# Fitting a nanobody to the strands of Sm D2

A binding site made largely of β-strands poses a mixed chemical problem: exposed backbone groups need hydrogen-bond partners, hydrophobic side chains need cover, and nearby charges need water or a polar neighbour. The target here, small nuclear ribonucleoprotein Sm D2, presents all three.

Target sequence: MDNPAELLNKDKSTLTDVELQKLEEYEFSHGPLSLLQRAVQNHTQVLISCRNNKKLLARVKAFDRHSNMVLENVKEMWTEKTKTASGKPGKTVTKDRFISKMFLRGDTVILVVSA

Starting nanobody sequence: QVQLVESGGGLVQAGGSLRLSCAASGRISSGHVMGWYRQAPGKQRELVAAILSEDDMWYGDFVKGRFTISRGNAKNTVYLQMNSLSVEDTAVYYCAALGALIITGGRITAKPYNYWGQGTQVTVSS

Here is the predicted structure of the unmutated complex.
Amino acid sequence: MDNPAELLNKDKSTLTDVELQKLEEYEFSHGPLSLLQRAVQNHTQVLISCRNNKKLLARVKAFDRHSNMVLENVKEMWTEKTKTASGKPGKTVTKDRFISKMFLRGDTVILVVSA
Amino acid sequence: QVQLVESGGGLVQAGGSLRLSCAASGRISSGHVMGWYRQAPGKQRELVAAILSEDDMWYGDFVKGRFTISRGNAKNTVYLQMNSLSVEDTAVYYCAALGALIITGGRITAKPYNYWGQGTQVTVSS
Repeated sequence: MDNPAELLNKDKSTLTDVELQKLEEYEFSHGPLSLLQRAVQNHTQVLISCRNNKKLLARVKAFDRHSNMVLENVKEMWTEKTKTASGKPGKTVTKDRFISKMFLRGDTVILVVSA
Repeated sequence: QVQLVESGGGLVQAGGSLRLSCAASGRISSGHVMGWYRQAPGKQRELVAAILSEDDMWYGDFVKGRFTISRGNAKNTVYLQMNSLSVEDTAVYYCAALGALIITGGRITAKPYNYWGQGTQVTVSS
């Protein structure tokens, strides 16, 4: 088989290790994860929305097919409500922090945006 | 096809305000992330702000609370309110519809392409 796209139609349990490697390379280049592959290759930033209401602006160093990511130079942003002395909800404030390197679990990722 | 048309640029004195608008046509939906970028001569294009919804917004570091991105009721129009402008804000501002990877319930879908407007000039005089 000379065309990696043909491997998509096969039962993966029947593929050799070489065929599996070719399929993975094809899927990263042509599938939905191609955005992450381009970000790694071009050293560009992405915008990320996470399930814990955190927003990230970061460079993707590495990723896998489950959207687990190693991120660098991360600006993590979120909002909090201030508390009054009585405990009633106050203003919404925006907070951020810098993280030089982190691992992000793919199951927390909602959205990755090309920047 | 997708077309993005910016408006609202112009000349403004330092300390002043401008509101940029971007009208999107074609197959832009409420599911697209929309953004504003800027580019000054000799500099790389940089993110100003991006929005999916009021719960999903991003701002560039230099914005420092001065600019606000918002989306119109029909979701095909995006605005950038720029306050407290300074000479360093002088640039061409571009509207964009951004490529994204969306992960819902373990399912991954993608909008693979960025689309760019023609740009609108913002010039801030001292």

All structures and binding effects below are computed predictions, not laboratory measurements. Residues are numbered sequentially along each chain, without an antibody numbering scheme.

At the start, the binder's CDR3 loop runs along target residues I110 to S114, while its CDR2 lies near target S49 and K55. Each variant is made from, and compared with, the best design so far.

## 1. I102L

Problem: What does I102L, which moves a side-chain branch in CDR3, do?

Solution: The variant ranks about the same and is not kept. Isoleucine rests against target L111, and leucine touches both L111 and I110. These similarly hydrophobic isomers appear interchangeable here.

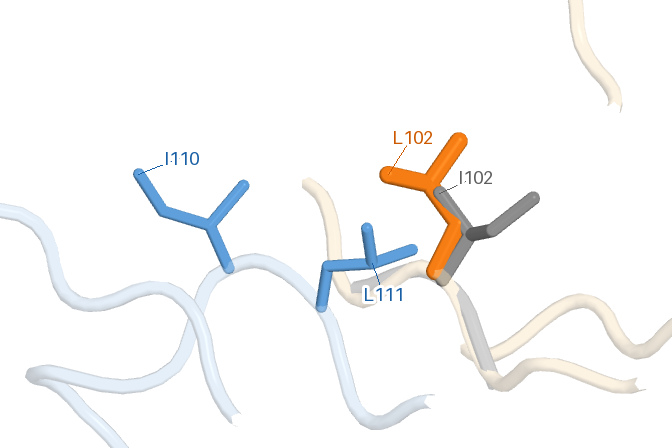
I102L beside target I110 and L111, with the old side chain gray, the new one orange and target residues blue. Each close-up shows one of several predicted models, with close polar atoms joined by dashes; a bond that most other predictions lack is treated as absent in the text.

## 2. I103L

Problem: How does the same exchange fare next door, as I103L?

Solution: The prediction hardly moves, so the starting design stays. Leucine preserves the contact with target V109 and the backbone hydrogen bond to I110, and adds packing against I110. Binder A110 loses target P32. The backbone pairing evidently accommodates either isomer.

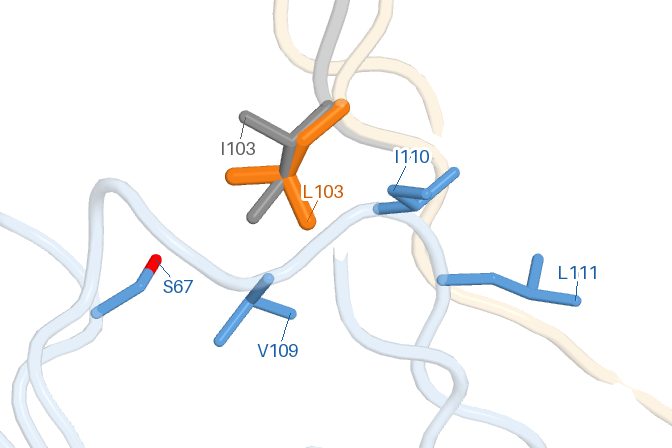
I103L with target S67, V109, I110 and L111.

## 3. I102R

Problem: What follows when I102R puts a positive charge in CDR3?

Solution: The variant ranks better and becomes the best design so far. Arginine lies against target L111 as isoleucine does, plausibly using its hydrocarbon stem, while binder L101 loses target P32. These contacts do not explain the gain.

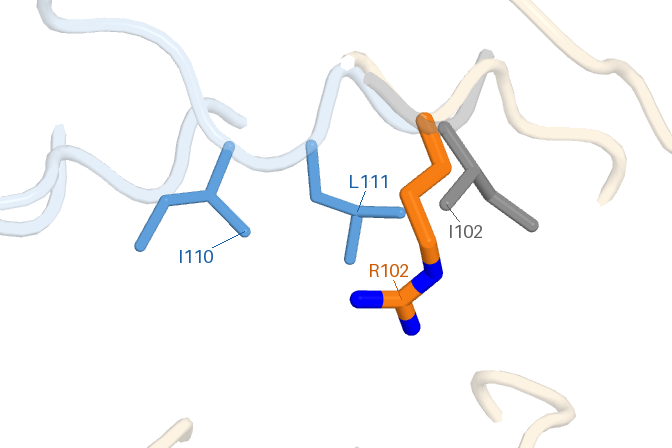
I102R near target I110 and L111.

## 4. L98F

Problem: What is the effect of an aromatic ring in CDR3, through L98F?

Solution: The variant comes out level, and L98 stays. Phenylalanine keeps leucine's contact with target V113 and also reaches A115. The ring seems to fit, but its extra reach brings no predicted benefit.

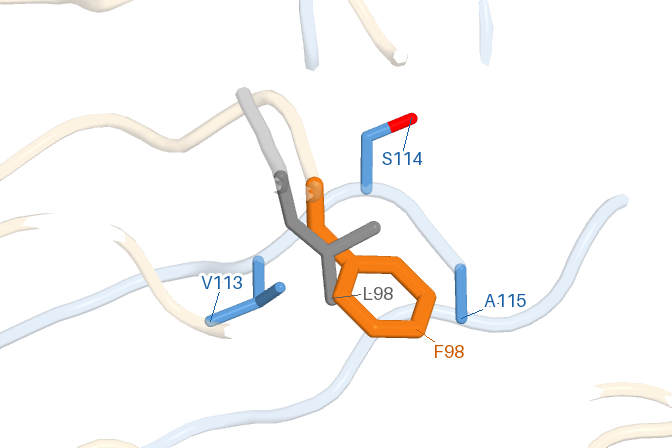
L98F with target V113, S114 and A115.

## 5. L98Y

Problem: How does L98Y, a ring bearing a hydroxyl, compare with leucine?

Solution: The modelled interface deteriorates, and the mutation is dropped. Tyrosine still meets target V113, but binder L101 loses target L33. Since phenylalanine is tolerated, the hydroxyl's polarity or added length may be the difficulty.

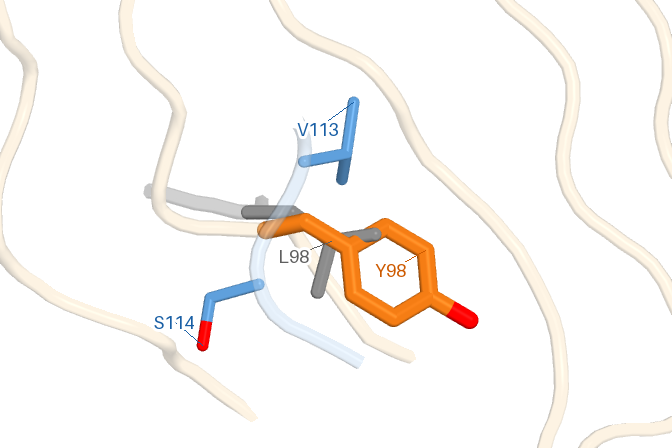
L98Y beside target V113 and S114.

## 6. V33L

Problem: What happens when V33L enlarges a CDR1 side chain by one carbon?

Solution: The variant ranks far worse and is set aside. Valine sits against target V113, whereas the leucine variant cannot be placed reliably on the target. Crowding is a possible cause, though there are no dependable new contacts to confirm it.

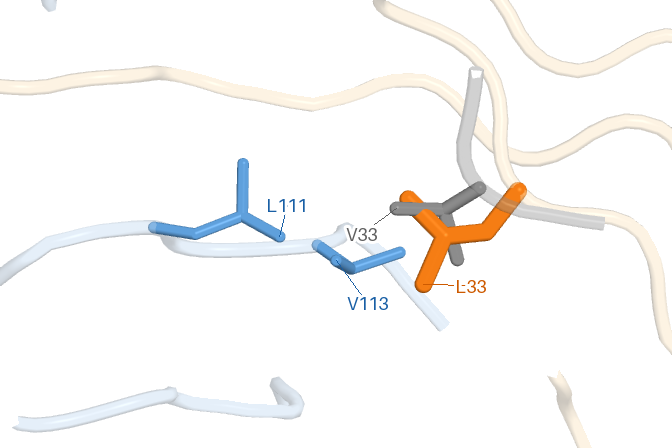
V33L with target L111 and V113.

## 7. R102Y

Problem: How does R102Y, trading charge for a ring in CDR3, fare?

Solution: The ranking is essentially unchanged, so R102 remains. Tyrosine also covers target L111. Binder W58 gains target L111 and V113, while the backbone of binder I103 loses a hydrogen bond to target R51, changes that may offset each other.

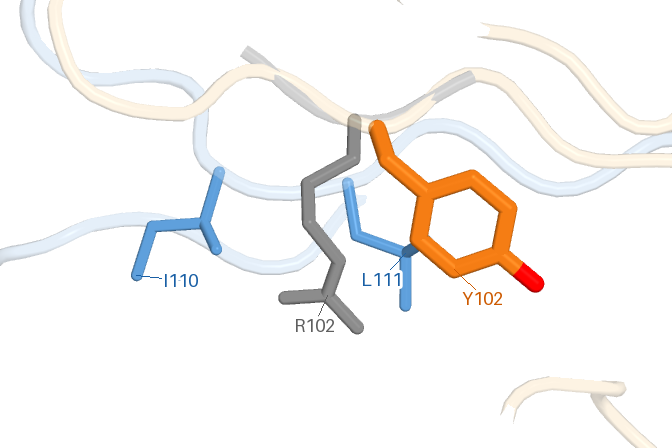
R102Y near target I110 and L111.

## 8. G99T

Problem: What comes of giving a CDR3 glycine a side chain with G99T?

Solution: The modelled interface improves greatly, and G99T is carried forward with I102R. Glycine's backbone hydrogen bond to target S114 disappears, and threonine only grazes target L35, V112 and V113. Binder W58 gains target L111 and binder W116 gains target A115, while binder A100 loses target V113. With so little direct contact, the β-branched threonine may act by restricting the loop's shape.

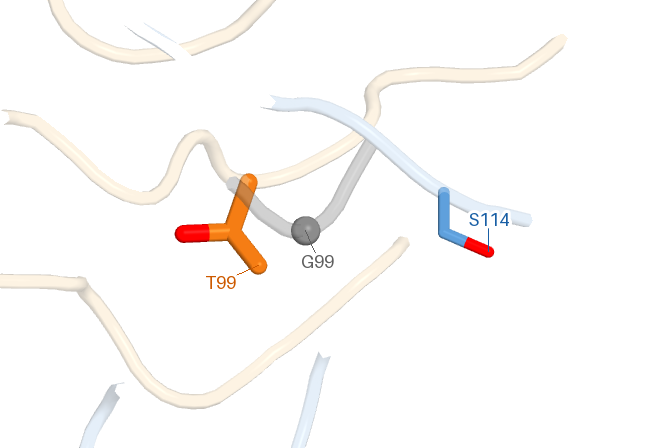
G99T beside target S114.

## 9. R102I

Problem: With T99 present, what does the reversion R102I do?

Solution: The two designs rank about equally, and arginine is retained. It rests on target L111, whereas isoleucine only brushes I110 and L111. Close packing at this position seems to matter little in this background.

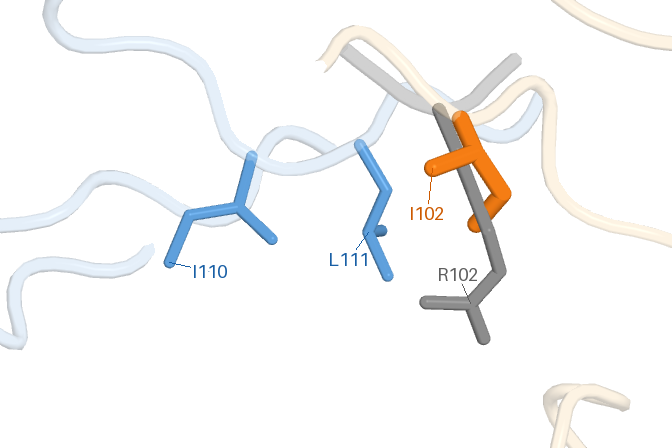
R102I with target I110 and L111.

## 10. D56L

Problem: What happens when D56L removes a negative charge from CDR2?

Solution: The prediction is about the same, and D56 stays. Leucine gives up the salt bridge to target K55 but lies against both K55 and S49. Binder W58 loses target L111, and binder L101 loses target L35. Leucine's packing may compensate for the missing charge pair here.

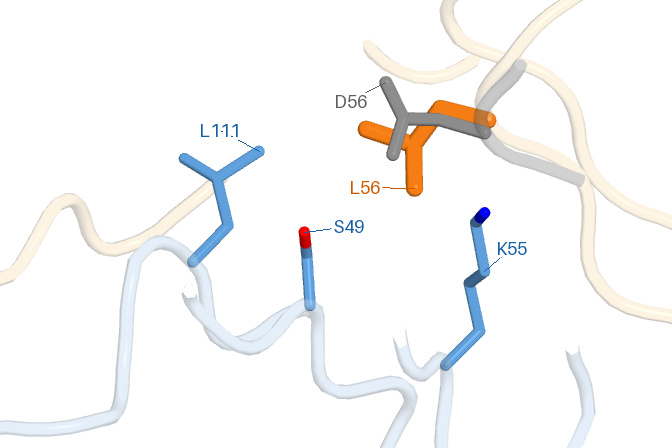
D56L near target S49, K55 and L111.

## 11. N114S

Problem: How does N114S, which shortens a polar side chain in the binder's CDR3, turn out?

Solution: It comes out ahead in the prediction and joins the best design so far. Asparagine skims target S114 and A115, and serine skims only A115. Binder T99 now hydrogen-bonds backbone to backbone with target S114 and meets target L35, which binder L101 releases. Binder W58 gains target L57. The smaller residue may help indirectly, by letting the loop settle against the strand.

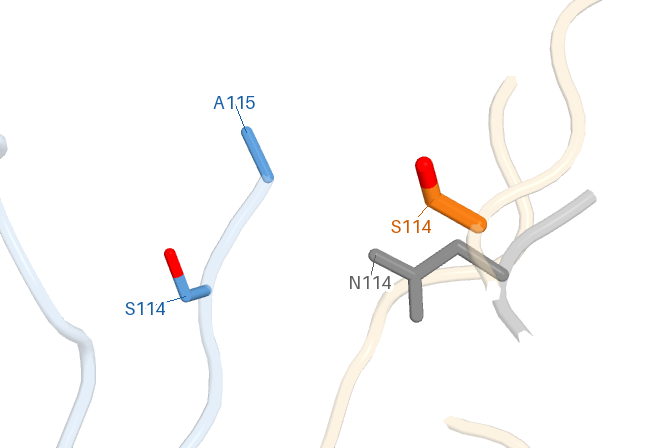
Binder mutation N114S with target S114 and A115.

## 12. R102I

Problem: What does R102I do once the binder carries both T99 and S114?

Solution: The variant ranks worse, so arginine stays. Both residues contact target L111. Binder L101 gains target P32 and L36, while binder A100 loses target V113. The contacts offer no clear cause, but comparison with variant 9 suggests that a mutation's effect depends on the surrounding sequence.

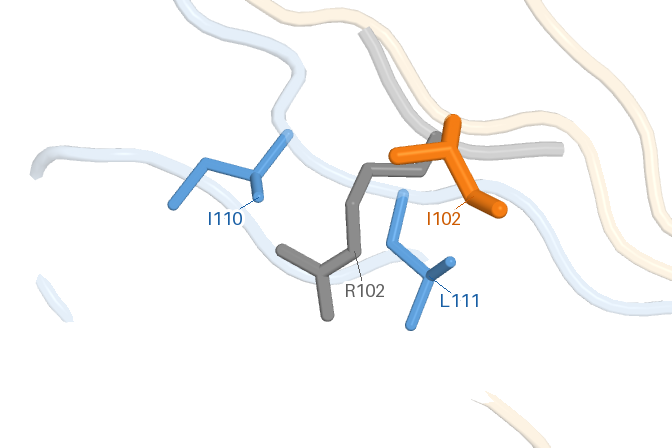
R102I beside target I110 and L111.

## 13. D56L

Problem: How does D56L fare in the design containing N114S?

Solution: It falls far behind in the prediction and is rejected. Aspartate here makes a hydrogen bond to target S49 as well as the K55 salt bridge. Leucine touches both residues but can form neither bond. The hydrogen bond from binder D55's backbone to target K55 also goes, as does binder W58's contact with target L57. Aspartate seems to support a fuller polar network than in the comparison for variant 10, which could explain the greater cost.

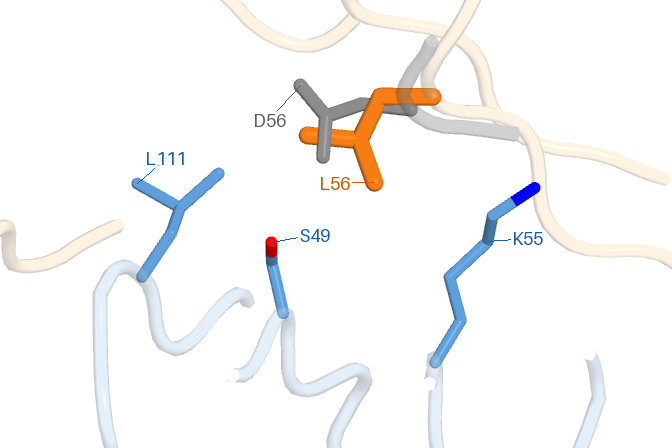
D56L with target S49, K55 and L111.

## 14. L52Y

Problem: What results from placing a larger, aromatic residue in CDR2 with L52Y?

Solution: The modelled interface deteriorates, and L52 is kept. Leucine scarcely reaches target L111, while tyrosine packs against it. Binder L101 gains target L36, and binder A110 gains target P32. These additions leave the decline unexplained: more contact need not mean a better design.

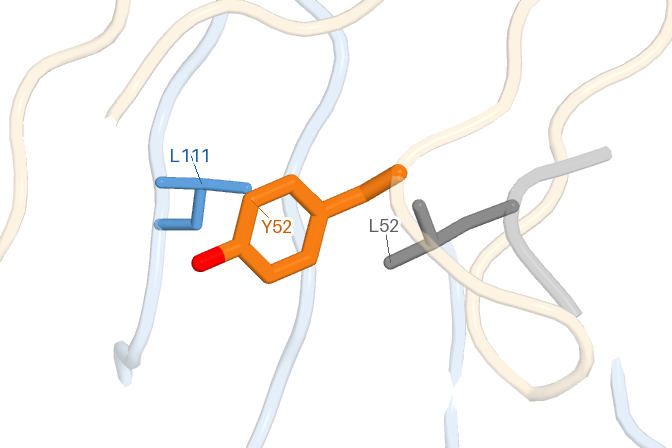
L52Y beside target L111.

## 15. V33G

Problem: What happens when V33G removes a CDR1 side chain?

Solution: This variant ranks far worse and is discarded. Glycine loses valine's contact with target V113 and finds no stable replacement. CDR3 also loosens: binder A100 and L101 lose packing on target V113 and V112, respectively, and binder I103 loses its bond to target R51. Together with V33L, this suggests a space closely matched to valine.

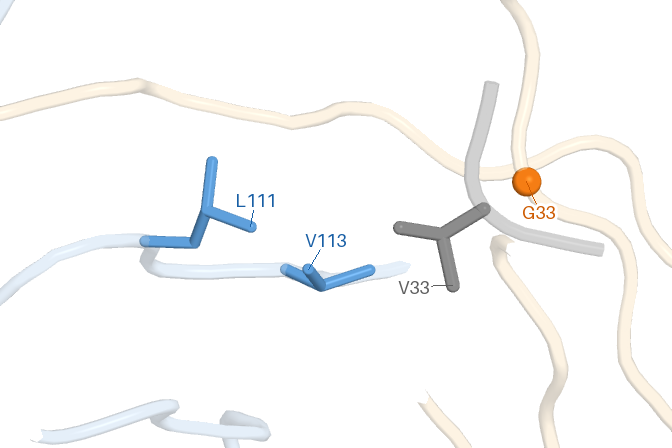
V33G near target L111 and V113.

## 16. G105Q

Problem: What does a long polar side chain in CDR3 do in G105Q?

Solution: Neither design pulls ahead, so G105 remains. Glycine and glutamine both make only glancing contact with target R51, which suggests a position at the margin of the interface.

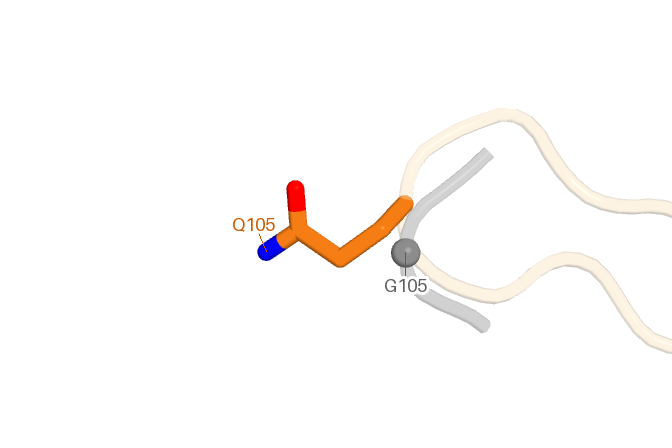
G105Q, with no target residue close enough to be drawn.

## 17. W58V

Problem: How does W58V, replacing a CDR2 ring system with a small branched group, fare?

Solution: The modelled interface deteriorates sharply, and W58 stays. Tryptophan spans target L47, I48, S49, K55, L57 and M77 and hydrogen-bonds to the backbone of I48 and L56. Valine retains only target L47 and K55. Binder D55 and D56 also lose their hydrogen bonds to target K55 and S49, respectively. New contacts from binder L52 and A100 apparently cannot replace a broad ring that provides both packing and a hydrogen-bond donor.

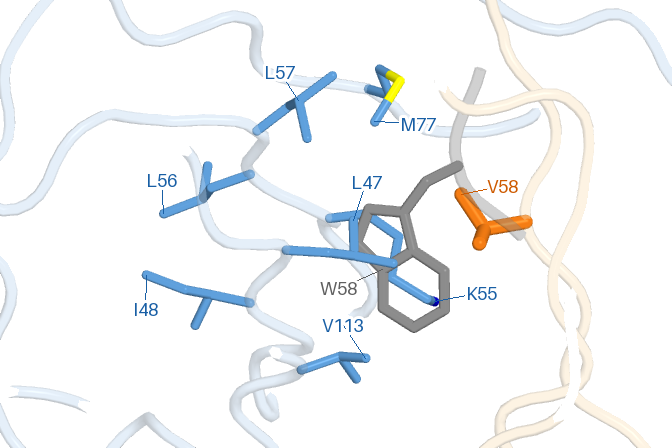
W58V with target L47, I48, K55, L56, L57, M77 and V113.

## 18. R102M

Problem: What is the effect of R102M, which puts a flexible, uncharged chain at this CDR3 position?

Solution: Methionine comes out behind in the prediction and is not adopted. It lies against target L111 just as arginine does, so the contacts do not account for the difference. Charge alone is an uncertain explanation, since uncharged residues match arginine in variants 7 and 9.

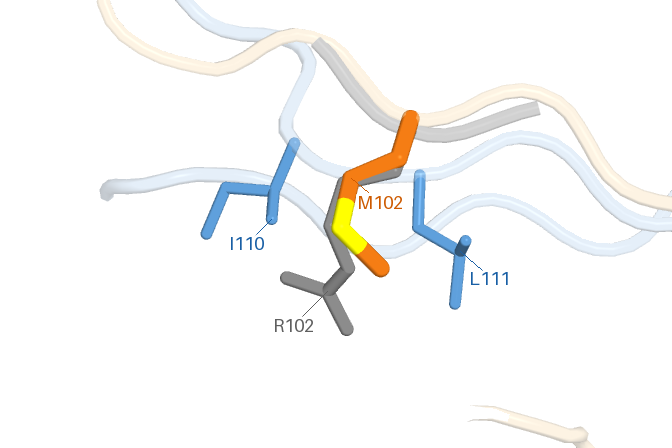
R102M near target I110 and L111.

## The resulting design

The best design overall is variant 11, carrying G99T+I102R+N114S. It ranks far better than the start, and its interface is predicted with confidence.

Final sequence: QVQLVESGGGLVQAGGSLRLSCAASGRISSGHVMGWYRQAPGKQRELVAAILSEDDMWYGDFVKGRFTISRGNAKNTVYLQMNSLSVEDTAVYYCAALTALRITGGRITAKPYSYWGQGTQVTVSS

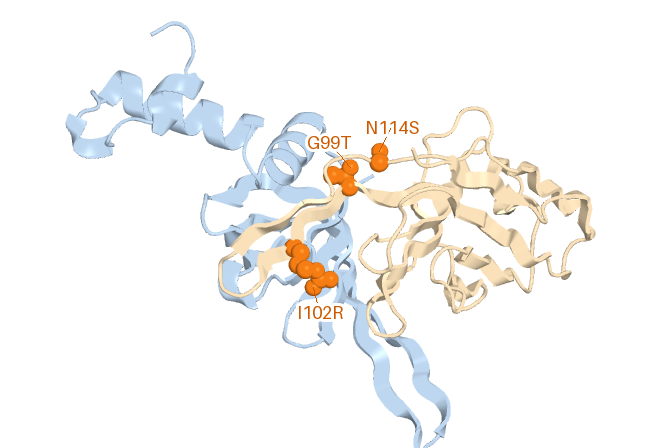
The whole final complex, with the target pale blue, the binder pale orange and side chains that differ from the start as orange spheres.

## What this target wants from a binder

The predictions favor a CDR3 that pairs with the target's strand, with the backbones of binder T99, L101 and I103 bonded to target S114, V112 and I110, respectively. Hydrophobic binder residues L98, L101, I103 and I108 cover that strand and the nearby target loop at P32 and L33. In the binder, threonine is strongly preferred to glycine at 99, and serine is preferred to asparagine at 114, possibly for loop shape. Arginine is the most dependable residue tried at 102, although its advantage varies with the background.

Outside CDR3, the predictions favor binder V33 against target V113, the broad ring of binder W58 across the neighbouring strands, and binder D56 bonded to target S49 and K55. Binder D61 also forms a salt bridge with target K75, though no variant tests it.

The binder changes most to avoid are glycine or leucine at 33, shrinking W58 to valine, and leucine at 56 once the polar network there is in place. Tyrosine at 52 or 98 carries a smaller predicted cost, as does isoleucine or methionine at 102 in the final design.